The binder covers a mostly hydrophobic helical surface on a gammaproteobacterial peroxiredoxin, along with neighbouring strands and loops that add arginines and exposed backbone groups.

Target sequence: MSEPSPRRVLILVASGPSTPARCAAPFHIGTLLACMDAEVTLYLTGEGVQLARREVAETLRAVNGGEPLLHFIRNAKQAGARLLMCRQPGVQLDPATLIAELDEVSSGGELAQMILEYERVLTL

The starting design, and so the first current lead, is a 65-residue minibinder with three helices: SLEDAIEELRELAKEKGKDEKVDPVLDELEDIMKMYEETEDEEELEELFKYMEPAIEEIIKLFKN

Folding the sequences together gives this model.
Amino acid sequence: MSEPSPRRVLILVASGPSTPARCAAPFHIGTLLACMDAEVTLYLTGEGVQLARREVAETLRAVNGGEPLLHFIRNAKQAGARLLMCRQPGVQLDPATLIAELDEVSSGGELAQMILEYERVLTL
Amino acid sequence: SLEDAIEELRELAKEKGKDEKVDPVLDELEDIMKMYEETEDEEELEELFKYMEPAIEEIIKLFKN
Repeated sequence: MSEPSPRRVLILVASGPSTPARCAAPFHIGTLLACMDAEVTLYLTGEGVQLARREVAETLRAVNGGEPLLHFIRNAKQAGARLLMCRQPGVQLDPATLIAELDEVSSGGELAQMILEYERVLTL
Repeated sequence: SLEDAIEELRELAKEKGKDEKVDPVLDELEDIMKMYEETEDEEELEELFKYMEPAIEEIIKLFKN
């Protein structure tokens, strides 16, 4: 098979503030994949939805003295990745508290469709 | 898994004819990521993350050249 179209990769991001050292890796991998010409969607689910909160993204660091998580999120976006989060039923989110880098709040049905459509689904 | 991510990266490198240069660094990244998945020690995770970053930068450089 030649390289006719970009590979579509869905990265499920389930780690959150309870494990700070794990939170940046999905965005690093997403950045790498996007730099290697994959079409990358980073999907925040489970505890990972907390990473879309500005207060969290601006203060959470994987390494003491290192960059905040938002830095790595921005790198992924600059490389071309999309950032989505899972809609949480029965929980109201104040849009003013979410990072600007978030492209969409997505439904469970939309996630299921992406899982069926994407060539590779990664859980990170 | 992070291991699945490495497999995807190898396939991408191969599709672009860059696998000879990129695969050795992907081997290093794969080793780091295997340890990363297995440990629950926060300090060890921080250290592995520090090693991961240079490997990622090198792969990007090799792929773009």

All structures, and all verdicts on whether binding rises, falls or holds, are computed rather than measured.

How do E8D, Y36E and I60Y together affect this binder? The variant probably underperforms the starting design. Binder Tyr36 lies against target Arg22 and Ala25 and hydrogen-bonds to Ala21 and Arg22, whereas glutamate finds no lasting partner. Binder Asp8 keeps its salt bridges but loses target Val9 and Leu33, and binder Tyr60 loses target Leu32. Reduced packing may explain the drop, though no edit is isolated.

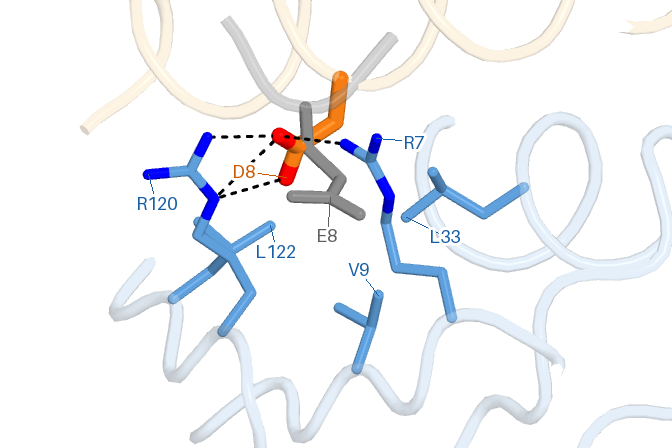
E8D near target Arg7, Val9, Leu33 and Arg120, with the old side chain gray, the new one orange and target residues blue. These views use one predicted model apiece and draw its polar contacts as dashes; a bond that most other predictions lack is treated as absent in the text.

Does I59R improve affinity for the target? No, predicted affinity drops sharply. Binder Ile59 rests on target Leu32, and with arginine there the binder cannot be placed reliably. A long, charged side chain presumably suits this hydrophobic spot poorly.

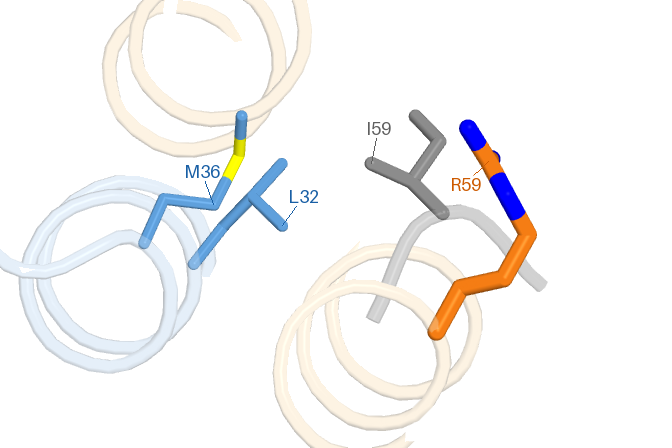
I59R beside target Leu32 and Met36, with the variant laid onto the earlier pose.

Would E11R with I60L make a stronger or weaker binder? Neither; predicted binding is comparable, so the current lead stays. Binder Leu60 keeps isoleucine's contacts with target Leu32 and Cys35 and adds Thr31. Binder Arg11 gives up glutamate's salt bridges to target Arg7 and Arg120 and puts like charges together, suggesting that those bridges are dispensable.

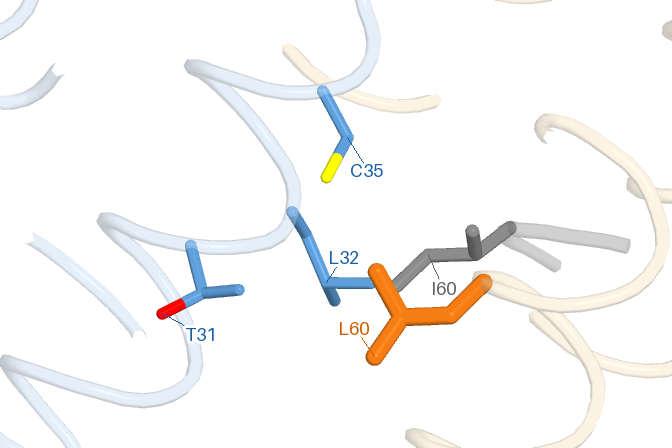
I60L beside target Thr31, Leu32 and Cys35.

Would E42D hurt how this binder sticks? No, it likely has no real effect, and it is not kept. Glu42, in the binder's third helix, hydrogen-bonds to the backbone of target Ala21. The shorter aspartate loses that bond, which apparently contributes little.

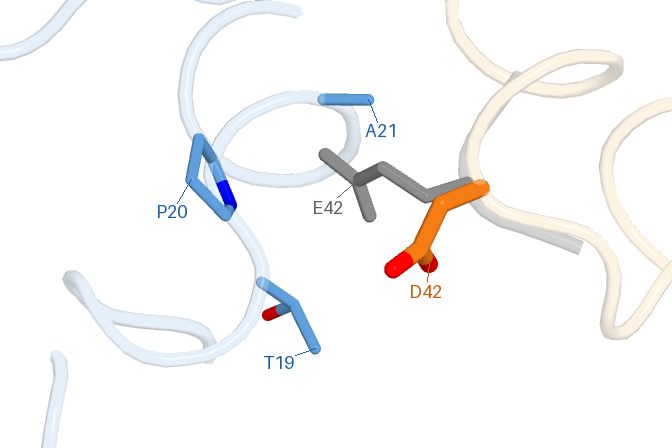
E42D near target Thr19, Pro20 and Ala21.

Is the variant with E8G and I60Y a poorer binder than the current lead? Yes, it is predicted to be far poorer, with no dependable bound arrangement. Glycine removes a side chain that pairs with target Arg7 and Arg120 and touches Val9 and Leu33, and it may loosen the binder's first helix. Tyrosine replacing the isoleucine beside target Leu32 and Cys35 could also contribute.

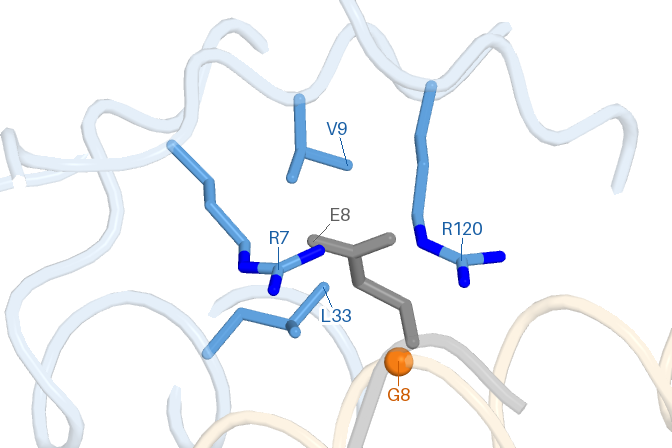
E8G with target Arg7, Val9, Leu33 and Arg120.

How does a variant carrying L29R and Y36N compare with the current lead? It probably falls short. In the binder's second helix, Asn36 only grazes target Arg22, giving up tyrosine's packing and hydrogen bonds. Binder Leu29 hardly reaches target Leu32, and arginine there makes no stable contact. Either the missing ring or a disturbed binder fold could be responsible.

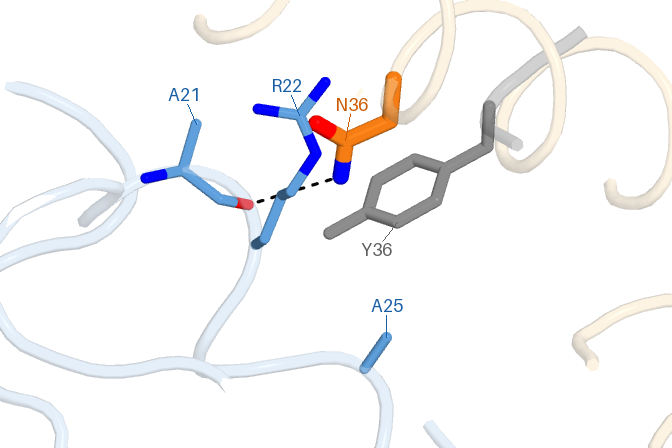
Y36N near target Ala21, Arg22 and Ala25.

Do D31E, T39S and E42D raise affinity? No, computed affinity is steady, and the edits are set aside. Binder position 31 has no persistent target contact either way, and Asp42 again loses the bond to target Ala21. The binder's loop residue 39 bonds to target Arg22 through its backbone, which serine supplies just as threonine does.

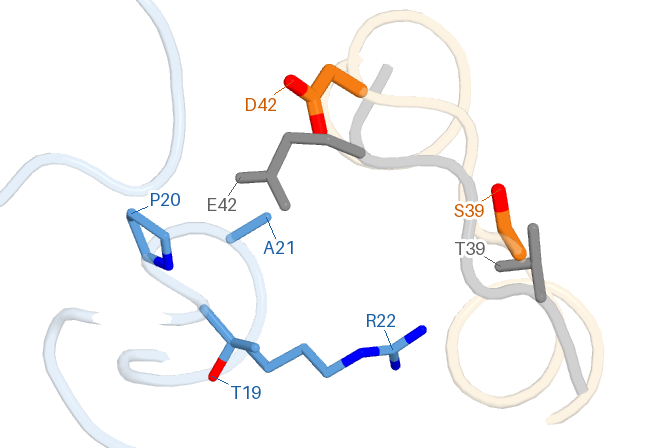
T39S and E42D near target Thr19, Pro20, Ala21 and Arg22.

If L12M, E42M and I59K are made, is the result stronger or weaker? Much weaker, by prediction, with no trustworthy placement on the target. The original residues touch target Arg7 and Met36, Ala21, and Leu32, respectively. As with I59R, a charge beside target Leu32 is a plausible cause, but the methionines cannot be ruled out.

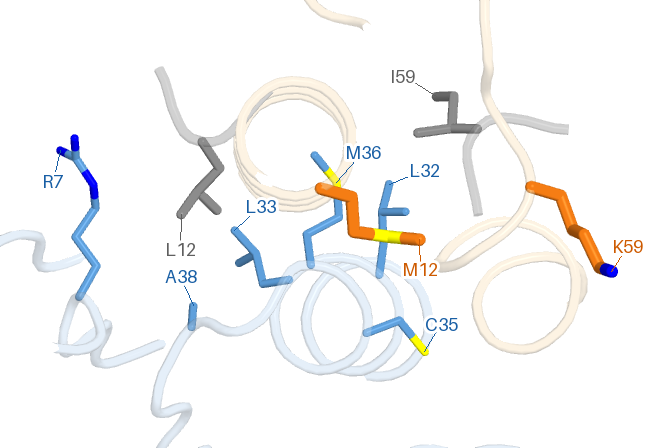
I59K and L12M near target Arg7, Leu32 and Met36, with the variant laid onto the earlier pose.

Would L2F weaken the binder's hold? No, it is expected to help, and this variant becomes the current lead. At the start of the binder's first helix, Leu2 touches target Leu124. Phenylalanine keeps that contact and also reaches target Ala25 and Ile29, so the larger ring seems to fill hydrophobic space between strand and helix.

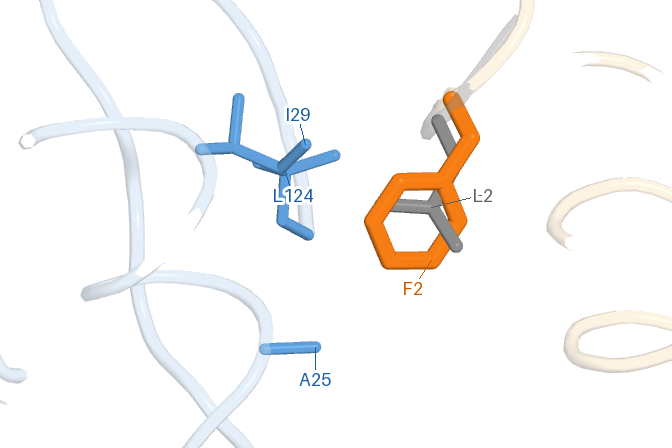
L2F among target Ala25, Ile29 and Leu124.

Does combining E7P and F63K give a poorer binder? Yes, modelled binding is far poorer, and the bound position becomes uncertain. Proline removes binder Glu7's salt bridge to target Arg120 and may kink the first helix, while lysine puts a charge where a ring meets target Met36. Either could account for the loss.

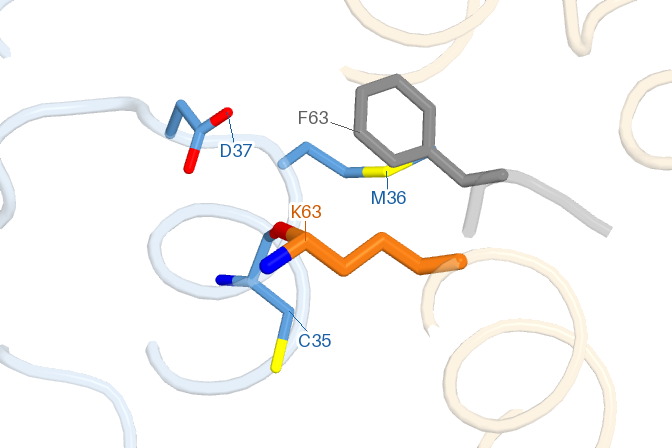
F63K with target Cys35, Met36 and Asp37.

What do E15K and E46Q do to this binder? The variant probably outperforms the current lead, and both edits are carried forward. Binder Gln46 still leans on target Val63 and adds a hydrogen bond to the Asn64 backbone, perhaps because an amide can donate where glutamate cannot. Binder Lys15 loses a salt bridge to target Arg7, merely skimming it and Ser5. The edits' separate contributions are unknown.

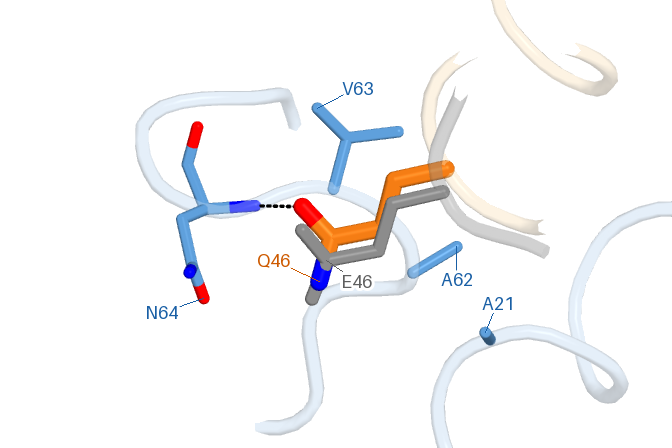
E46Q beside target Ala62, Val63 and Asn64.

Can D4Y, E11W and F49N improve affinity? No, predicted affinity holds level, and the current lead stands. Binder position 4 remains marginal, while Trp11 trades salt bridges for packing against target Arg7. Binder Asn49 loses the ring's contacts with target Ala24, Ala25 and Phe72, but keeps Val63 and hydrogen-bonds to the Ala21 and Ala62 backbones. Gains and losses may cancel.

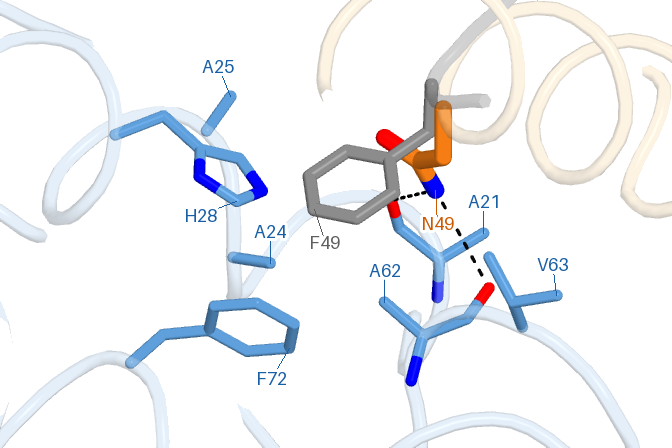
F49N among target Ala21, Ala24, Ala62, Val63 and Phe72.

Would A13E leave the binder stronger or weaker? Weaker, as computed. Both alanine and glutamate at this first-helix position only brush target Met36, so local contacts do not explain the result. Elsewhere, hydrogen bonds to target Arg22 and Asn64 and some packing on Ala21 disappear, possibly because the binder shifts.

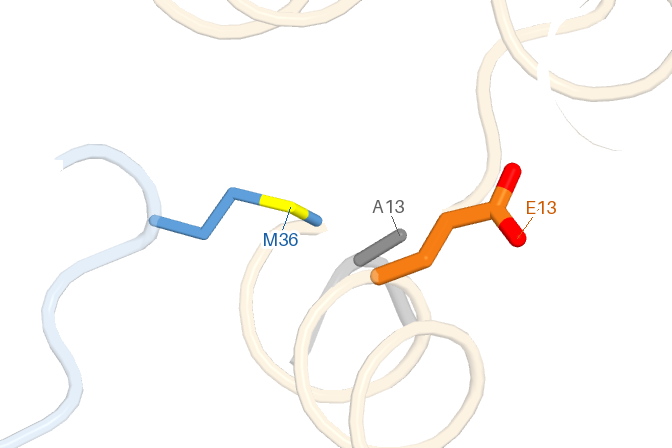
A13E near target Met36.

Would L12W with Y36W harm binding? Yes, the pair is predicted to hurt greatly. Binder Trp12 keeps target Met36 but loses Ala38. Binder Trp36 still lies against target Arg22 and Ala25, without the hydrogen bonds to Ala21 and Arg22. Contacts with target Val9, Arg120 and Thr123 are also lost, suggesting that one or both bulky rings unseat the binder.

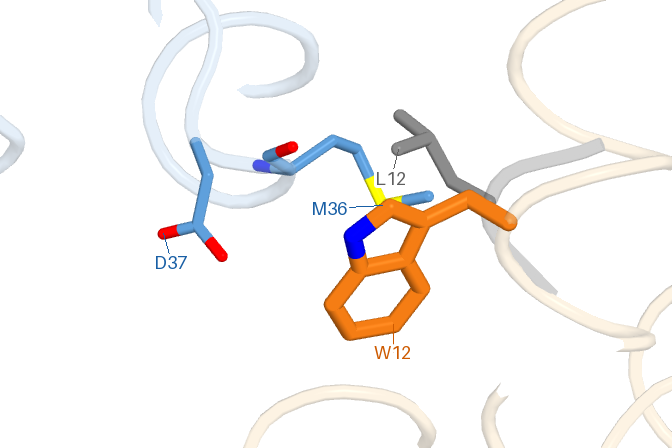
L12W near target Met36 and Asp37, with the old binder laid onto the new pose.

Is the variant with E11Y, Y36F and F63W poorer than the current lead? No, it is predicted to bind better, and it takes over. Binder Trp63 stays on target Met36 and exchanges contact with Asp37 for a hydrogen bond to the Cys35 backbone, which phenylalanine's ring cannot donate. Binder Phe36 loses the hydroxyl's bond to target Ala21 but retains ring packing and its backbone bond to Arg22. Binder Tyr11 rests against target Arg7 in place of salt bridges. No single edit can be credited.

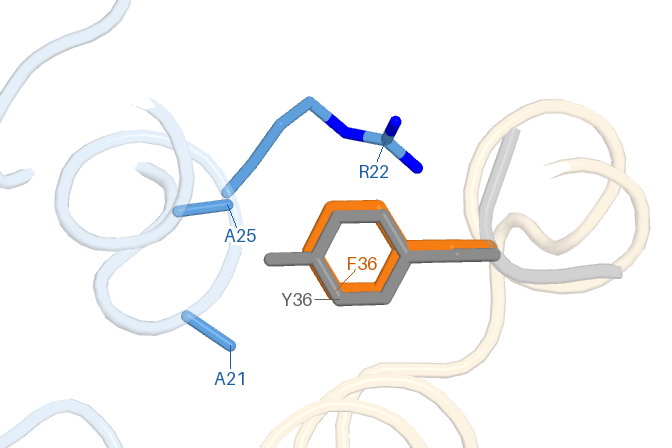
Y36F against target Ala21, Arg22 and Ala25.

How does Y11M fare against the current lead? It probably matches it, and is not adopted. Tyrosine's packing against target Arg7 gives way to glancing contact with Arg7 and Arg120, and binder Lys16 loses its salt bridge to target Asp37. Binder position 11 again appears tolerant.

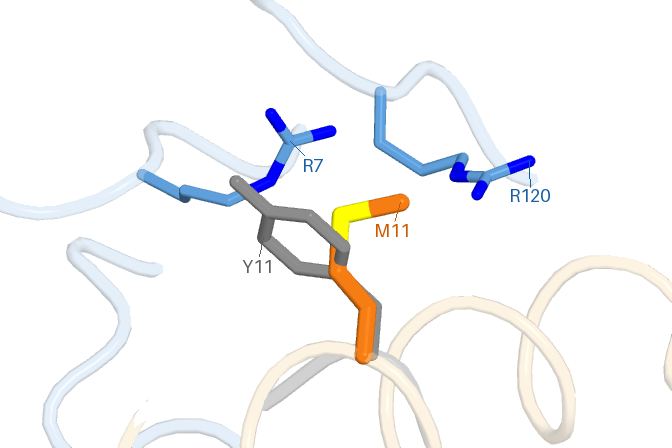
Y11M near target Arg7 and Arg120.

The best design overall carries L2F, E11Y, E15K, Y36F, E46Q and F63W, and is predicted to bind far better than the start: SFEDAIEELRYLAKKKGKDEKVDPVLDELEDIMKMFEETEDEEELQELFKYMEPAIEEIIKLWKN

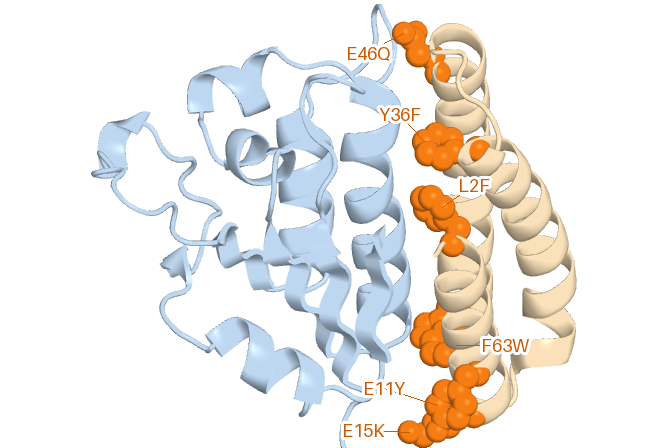
The whole final complex, with the target pale blue, the binder pale orange and side chains that differ from the start as orange spheres.

The predictions favor hydrophobic cover for target Leu32, Leu33, Cys35 and Met36, supplied by binder Leu9, Leu12, Ile56, Ile59, isoleucine or leucine at 60, and an aromatic at 63. Binder Phe2, spanning target Ile29 and Leu124, is the only gain traced to a single edit. Around this core, they favor binder Glu8 between target Arg7 and Arg120, and phenylalanine or tyrosine at binder position 36 against target Arg22. Binder Gln46 and Trp63 add bonds to the target backbone, though each succeeds alongside other edits.

Binder positions 11 and 42 allow some variation, and 49 accepts asparagine in one combination. The predictions argue against positive charge at binder position 59 and glutamate at 13. On the less certain evidence of combined edits, they also disfavor proline at 7, shorter residues at 8, tryptophan at 12, glutamate, asparagine or tryptophan at 36, tyrosine at 60 and lysine at 63.